How does a binder hold a surface that mixes oily side chains, acidic groups and exposed backbone? That is the problem posed by this site on a DsrH/TusB family sulfur metabolism protein from an unclassified Psychrosphaera. Our binder is a nanobody of 119 residues. All structures here come from a model, and all binding effects are predicted by scoring those structures, not measured.

Target sequence: MTTTNSLHILFTSDQWNNVKQLLSSGDKVVFTQDAVYRLPTIKPIDNISFFARELDCSARHIRENEHFEMINDLQWVEFCESANNILSW

Starting nanobody: QVQLVESGGGLVQAGGSLRLSCGASGTTISLYNVGWYRQASGKQRELVASILPSGTTHYADSVKGRFTISRDNAKNTVYLQMNSLKPEDTAVYYCKAFRIEPGSYYYYWGQGTQVTVSS

Modelled complex:
Amino acid sequence: MTTTNSLHILFTSDQWNNVKQLLSSGDKVVFTQDAVYRLPTIKPIDNISFFARELDCSARHIRENEHFEMINDLQWVEFCESANNILSW
Amino acid sequence: QVQLVESGGGLVQAGGSLRLSCGASGTTISLYNVGWYRQASGKQRELVASILPSGTTHYADSVKGRFTISRDNAKNTVYLQMNSLKPEDTAVYYCKAFRIEPGSYYYYWGQGTQVTVSS
Repeated sequence: MTTTNSLHILFTSDQWNNVKQLLSSGDKVVFTQDAVYRLPTIKPIDNISFFARELDCSARHIRENEHFEMINDLQWVEFCESANNILSW
Repeated sequence: QVQLVESGGGLVQAGGSLRLSCGASGTTISLYNVGWYRQASGKQRELVASILPSGTTHYADSVKGRFTISRDNAKNTVYLQMNSLKPEDTAVYYCKAFRIEPGSYYYYWGQGTQVTVSS
């Protein structure tokens, strides 16, 4: 019934332009580690959900904004468990 | 090659306790996010508890205060201590380990161990 959506996990900020080119409607993007430095300048993309690991944001003093949702470790595990396709950057 | 083997399941009366073990071979379990999942007959598999490489633990609301996940790095094993067991806890319990690195995703499931809680 439902087509599978991809979970894109970024570890560095320099991969965002590459990931952006591969996004499909319904995909989720999780910014981790140094990738969270991209978040202050992130712009919304229709039908794409943006997330960041709370621990990584706290460690790097990245403040929340309306363009992404911070997730805790349990939500992180649930995202990885429920994804049909995971792409790590 | 990585293998996860669950053990410790069985039949127990309500109110009793069991300790499940997830023994890992072919890798170092402390590098992984490890979770215990359960699947009751006719239901979807659900996350019960998880332990991260940092040692941080999380629990489903239905088991908080009764179940404890822990890790013994010397034995390369993750445990689920289940206390105050209820018939609703009856299920096949699985351990899953996953690790995500830049450019790579690794995951492994165990074969499962049956836990049956009688009233």

Numbering runs sequentially along each chain, without an antibody scheme. Mutations are always in the binder, and each step modifies the template, meaning the best design so far.

We begin with S50T/I100M/Y105S. S50 in CDR2 grazes target V77. In CDR3, I100 rests against target I9, F11 and W76, and Y105 against target I86. Does this variant lose affinity?

Prediction: yes, affinity is lost. The model cannot place the variant reliably, so there are no new contacts to read. Disturbing two hydrophobic contacts at once may be the cause, but no single mutation can be blamed. We keep the starting design.

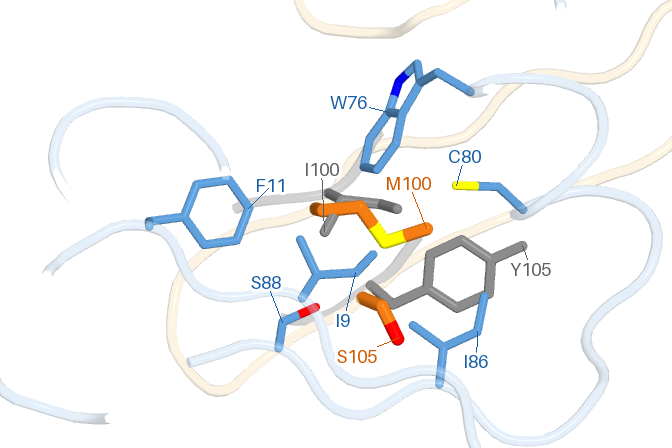
I100M and Y105S near target I9, F11, W76 and I86, with old side chains gray, new ones orange and target residues blue. Only one of the repeated predictions is pictured each time, with dashes for its possible hydrogen bonds; the text counts only contacts that most of the models share.

Next comes H58V/Y59W in CDR2. H58 lies against target D73 and L74, while Y59 has no lasting contact. Would this pair compromise the binder's hold?

Prediction: unlikely; the hold probably tightens. V58 keeps both contacts, W59 brushes target L74, and the backbone of binder S104 gains a hydrogen bond to target S88. More nonpolar surface beside a leucine plausibly helps, though the two mutations share the credit. This becomes the template.

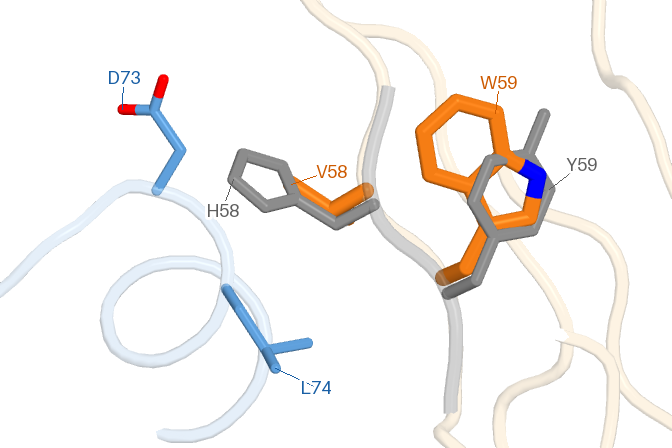
H58V and Y59W beside target D73 and L74.

Now take T56R/E101L/Y105V. T56 in CDR2 just reaches target D73. In CDR3, E101 hydrogen-bonds through its backbone to target S88, and Y105 leans on target I86. Is binding gained or reduced?

Prediction: gained. R56 forms a salt bridge with target D73 and touches target L55. L101 and V105 keep their predecessors' contacts, while the bond from binder S104 disappears. Adding a positive charge and removing a negative one may suit this acidic site, though neither is tested alone. All three carry forward.

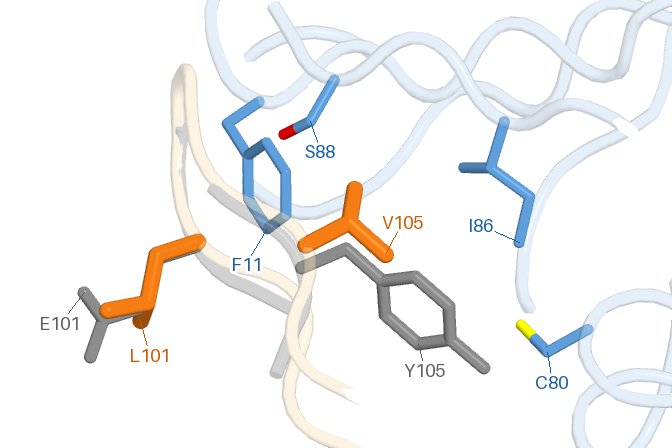
E101L and Y105V near target F11, C80, I86 and S88.

I100R changes the CDR3 residue now nestled among target I9, F11, W76, C80 and I86. Would you class binding as increased, decreased or unchanged?

Prediction: greatly decreased. No dependable pose emerges. Arginine would bring a charge into a hydrophobic cluster, probably giving up water without finding a partner. I100 stays.

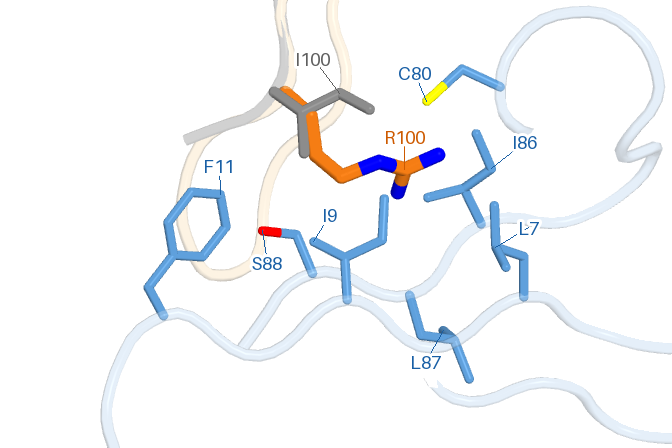
I100R laid onto the earlier design's pose, near target I9, F11, C80 and I86.

In CDR1, N33 makes only glancing contact with target W76. Does N33T give better affinity than the template has?

Prediction: yes, better affinity. T33 just reaches target V77, while binder R56 and F98 lose their contacts with target L55 and V77, respectively. These shifts do not explain the gain. T33 joins the template.

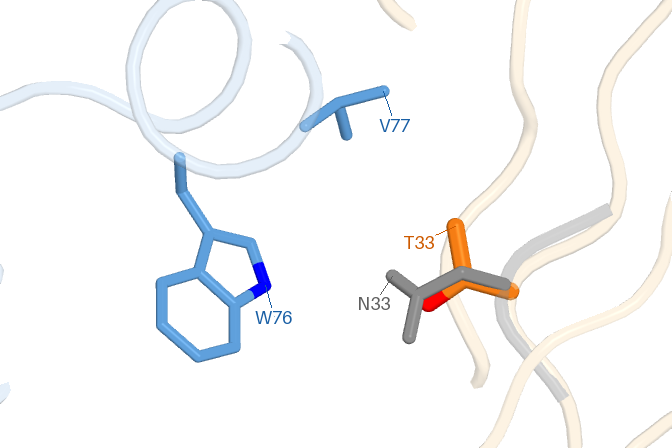
N33T beside target W76 and V77.

Back in CDR3, F98 sits against target C80, and S104 skims target S88. Does the F98L/S104T variant lose affinity?

Prediction: yes, affinity drops. Both new residues touch the same partners as before. Leucine may cover the surface less fully than a phenyl ring, but this step cannot separate the two mutations. Neither is kept.

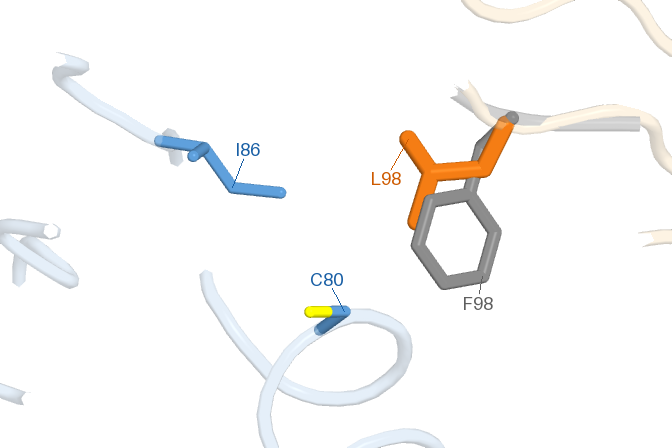
F98L near target C80 and I86.

T28N alters a CDR1 residue with no regular target contact. Would it weaken the hold?

Prediction: unlikely; the hold probably stays the same. N28 also finds no partner, as we might expect for a polar swap away from the interface. The template stands.

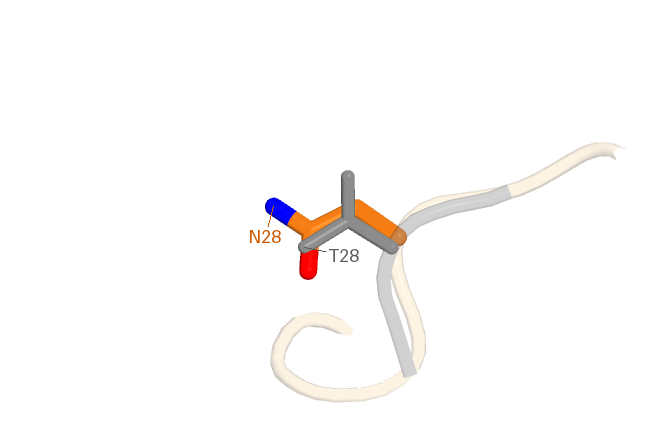
T28N, with no target residue close enough to be drawn.

P102 in CDR3 presses against target F11. Is binding gained or reduced with P102A?

Prediction: reduced. A102 still meets target F11, and binder R56 regains target L55. Proline's ring offers more nonpolar surface and restrains the backbone, so alanine may give a looser fit or a floppier loop. We keep P102.

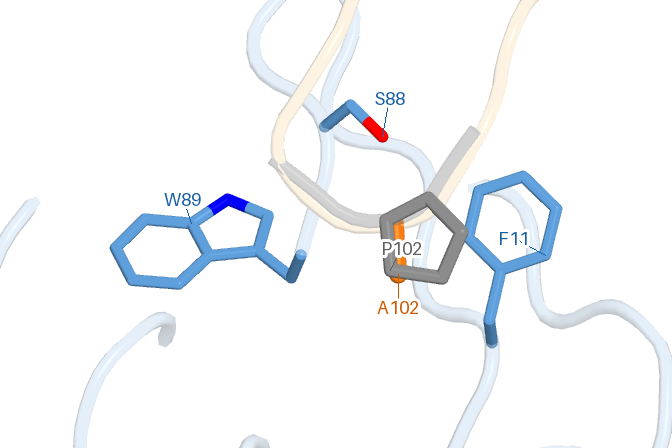
P102A near target F11, S88 and W89.

Consider R56K/L101I/S104Q. R56 makes the salt bridge to target D73, the L101 backbone bonds to target S88, and S104 lightly touches that same serine. Does binding increase, decrease or stay unchanged?

Prediction: essentially unchanged. K56 only grazes target D73, while I101 and Q104 preserve the earlier contacts. The salt bridge therefore seems dispensable here, perhaps because lysine keeps a positive charge nearby. The template is retained.

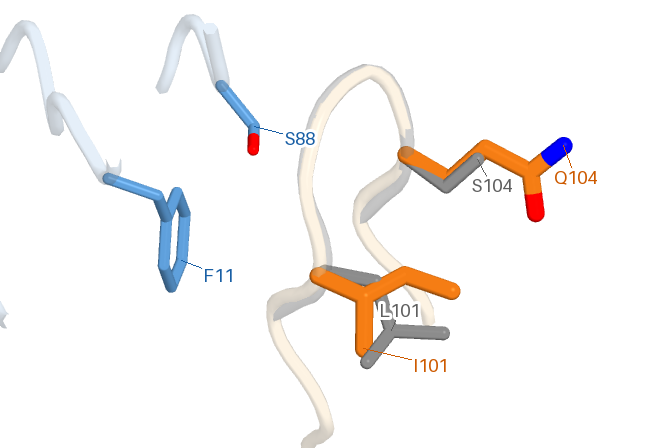
L101I and S104Q near target F11 and S88.

G103 in CDR3 uses its backbone to hydrogen-bond with target S88, including a bond to that residue's own backbone. Does G103M improve on the template's affinity?

Prediction: no, about equal affinity. M103 keeps the bonding and adds contact with target W89. There appears to be room for a side chain, but the extra contact brings no clear benefit. G103 remains.

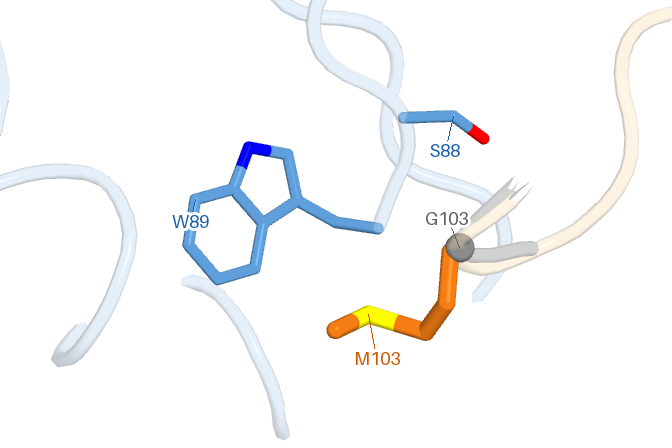
G103M beside target S88 and W89.

P102W revisits the CDR3 proline resting on target F11. Does this variant lose affinity?

Prediction: yes, by a wide margin. W102 contacts target F11 and W89 and hydrogen-bonds to the W89 backbone, but binder G103 loses its backbone-to-backbone bond with target S88. The bulky ring may pull the loop out of register. With alanine also worse, proline's particular shape seems to matter, and it stays.

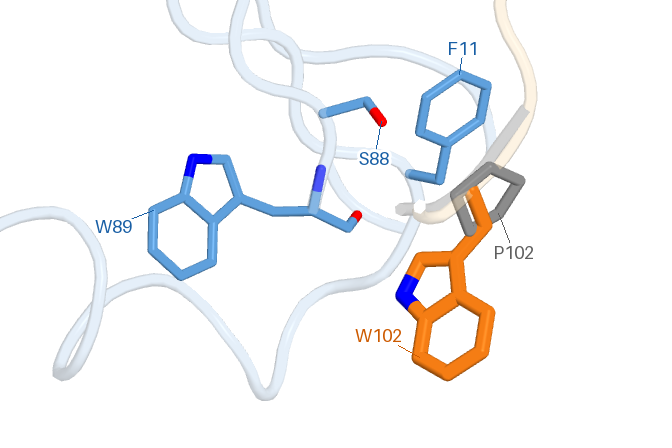
P102W near target F11, S88 and W89.

In the current template, S50 of CDR2 sits snugly against target V77. Would S50N compromise the hold?

Prediction: probably not; the hold is about the same. N50 touches target V77 only lightly, and binder R56 comes near the like charge of target R53. A modest polar side chain seems tolerable here. We stay with serine.

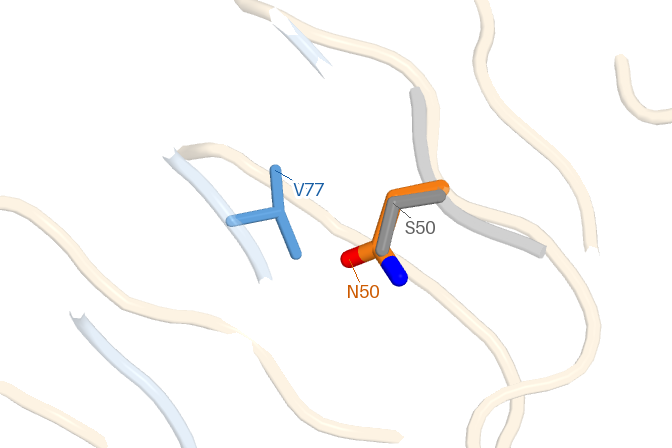
S50N beside target V77.

S50L/F98Y changes that same serine on target V77, along with the CDR3 phenylalanine on target C80. Is binding gained or reduced?

Prediction: sharply reduced. L50 contacts target V77 and E81, and Y98 trades its C80 contact for a hydrogen bond to E81. Binder L47 loses target V77, and binder V58 loses target D73. Added bulk at either position may shift the binder along the target's helix. Both mutations are dropped.

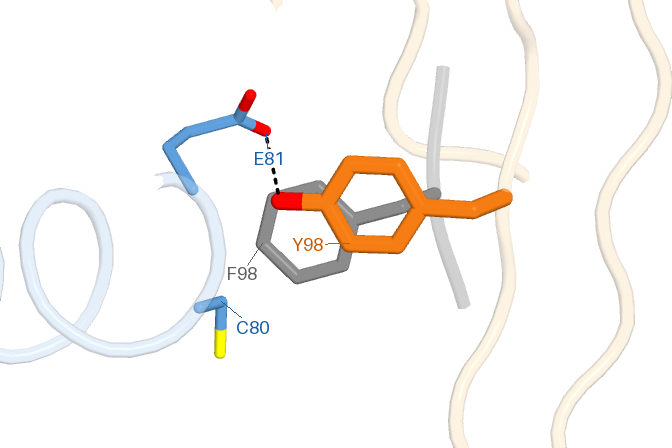
F98Y near target C80 and E81.

Now try R56E/G103N/S104T. R56 pairs with target D73, G103 bonds through its backbone to target S88, and S104 brushes S88. Is binding increased, decreased or unchanged?

Prediction: strongly decreased. E56 puts a negative charge beside target D73, and binder S50 loses target V77, while N103 and T104 keep the old contacts. Repulsion is the likeliest cause and fits the earlier tolerance of lysine, though the reversal is not tested alone. The template is unaltered.

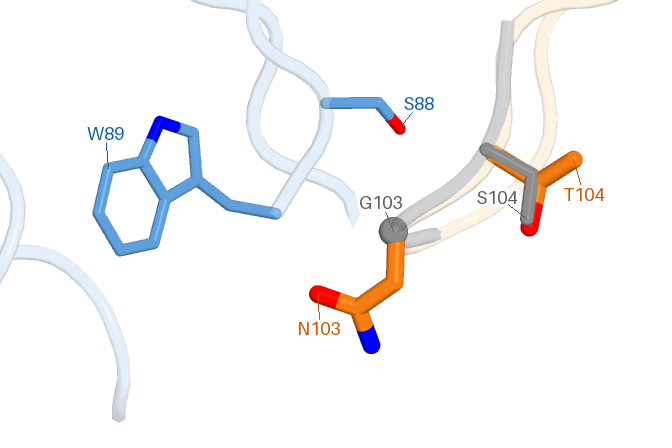
G103N and S104T near target S88 and W89.

L101 in CDR3 engages target S88 through its backbone. Does L101W give better affinity than the template?

Prediction: no, poorer affinity. W101 keeps the hydrogen bond and gains no new partner. The contacts leave the loss unexplained, although so large a ring may be awkward for the loop. L101 stays.

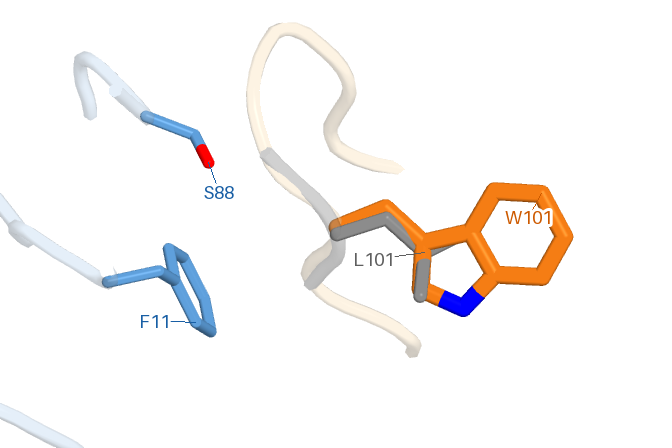
L101W near target F11 and S88.

Further along CDR3, Y107 only skims target I86. Does the Y107Q variant lose affinity?

Prediction: no, it gains affinity. Q107 lightly touches target C80 and I86, binder F98 regains target V77, and framework W109 settles against target E81. Removing the ring may let these neighbors seat more closely. Q107 enters the template.

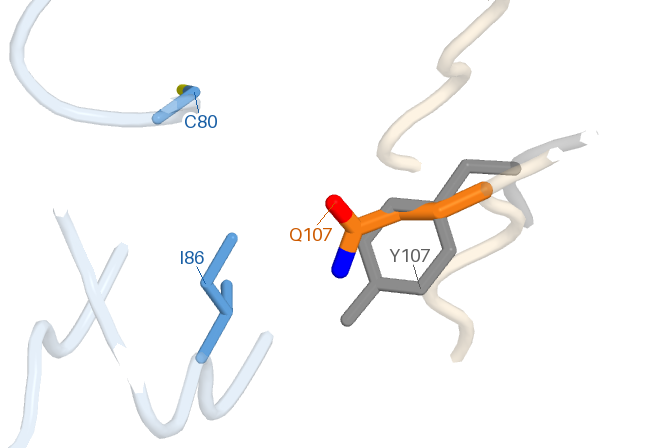
Y107Q beside target C80 and I86.

T33E/V58H/W59Y changes the CDR1 threonine grazing target V77 and restores two original CDR2 residues. V58 lies on target D73 and L74, and W59 brushes L74. Would these mutations compromise the hold?

Prediction: yes, probably severely. E33 hydrogen-bonds to target W76 and H58 keeps both contacts, but Y59 loses touch. Binder L47 and S50 leave target V77, and W109 leaves target E81. Undoing an earlier gain and adding an acid near an acidic helix could both contribute. None carries forward.

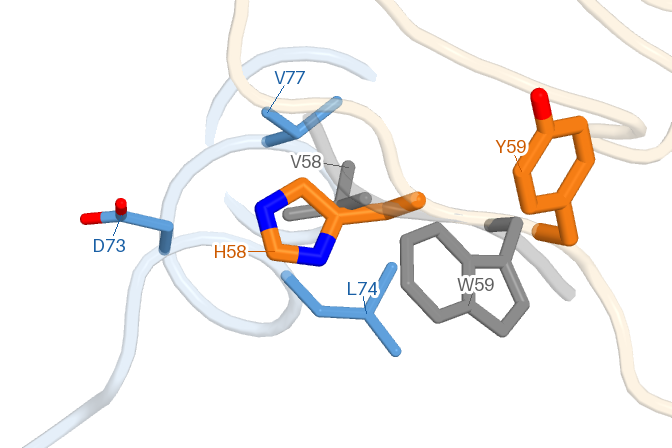
V58H and W59Y near target D73, L74 and V77.

R56Q/I100V/L101S alters the salt bridge to target D73, the isoleucine in the target's hydrophobic cluster, and the leucine whose backbone bonds to target S88. Is binding gained or reduced?

Prediction: much reduced. Q56 scarcely reaches target D73. V100 keeps target I9 and F11 but loses W76, C80 and I86, while S101 retains the backbone bond. Binder F98 exchanges target V77 for I86, and W109 loses target E81. An underfilled cluster and a missing charge are both plausible causes. We keep the template.

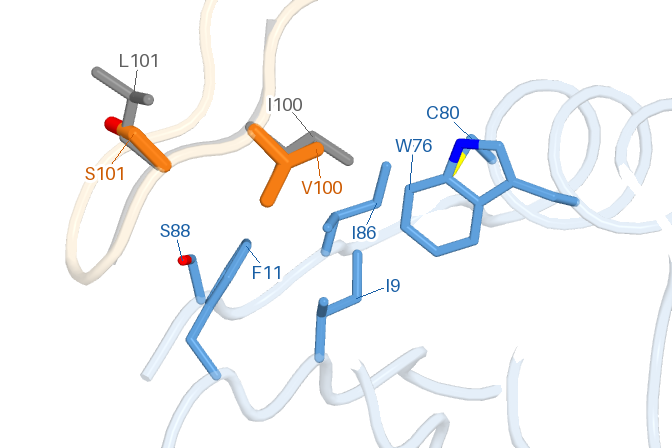
I100V and L101S near target I9, F11, W76, C80, I86 and S88.

F98L on its own replaces the CDR3 ring that now spans target V77 and C80. How would you classify its effect on binding?

Prediction: decreased. L98 holds only target C80, and binder I100 loses its own contact with that cysteine. This time the loss belongs to one mutation, suggesting that the ring both covers the helix and supports its neighbor. F98 stays.

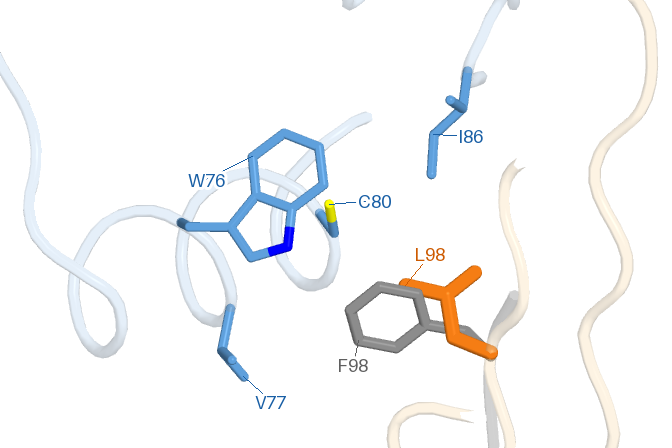
F98L near target W76, V77, C80 and I86.

The best design overall carries N33T/T56R/H58V/Y59W/E101L/Y105V/Y107Q. It is predicted to bind far better than the start, with moderate confidence in its modelled interface.

Final nanobody: QVQLVESGGGLVQAGGSLRLSCGASGTTISLYTVGWYRQASGKQRELVASILPSGRTVWADSVKGRFTISRDNAKNTVYLQMNSLKPEDTAVYYCKAFRILPGSVYQYWGQGTQVTVSS

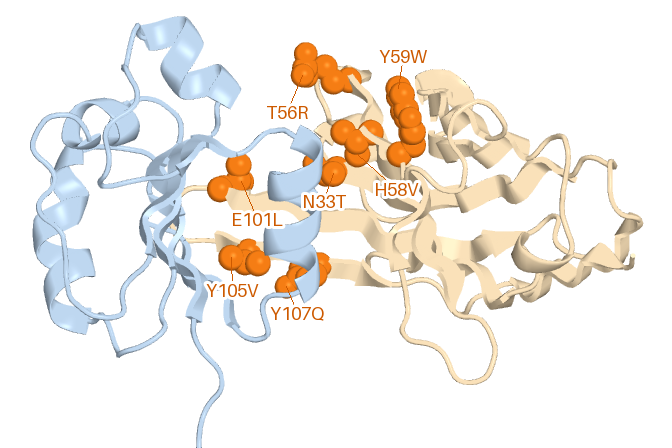
The whole final complex, with the target pale blue, the binder pale orange and side chains that differ from the start as orange spheres.

So what does this target want? The predictions favor well-fitted hydrophobic side chains in CDR3: isoleucine at 100 among target I9, F11, W76, C80 and I86, phenylalanine at 98 across target V77 and C80, and proline at 102 on target F11. Binder V105 covers target I86, and the backbones of 101 and 103 bond to target S88.

Along the target's helix, the favored design places R56, L52 and V58 at D73, with V58 and W59 beside L74. Lysine also appears acceptable at 56. Binder L47 and a small polar residue at 50 meet target V77, while target E81 takes salt bridges from binder R45 and K96 and is flanked by Y37 and W109. Threonine at 33 and glutamine at 107 are preferred to the originals, despite touching the target only lightly.

The predictions argue against arginine at 100, leucine at 98, alanine or tryptophan at 102, and tryptophan at 101. Less certainly, since these changes come in combinations, they discourage acids at 33 and 56, shrinking 100, and added bulk at 50 and 98 together. An extra contact is worth little in these models if it costs the packing and backbone bonds already in place.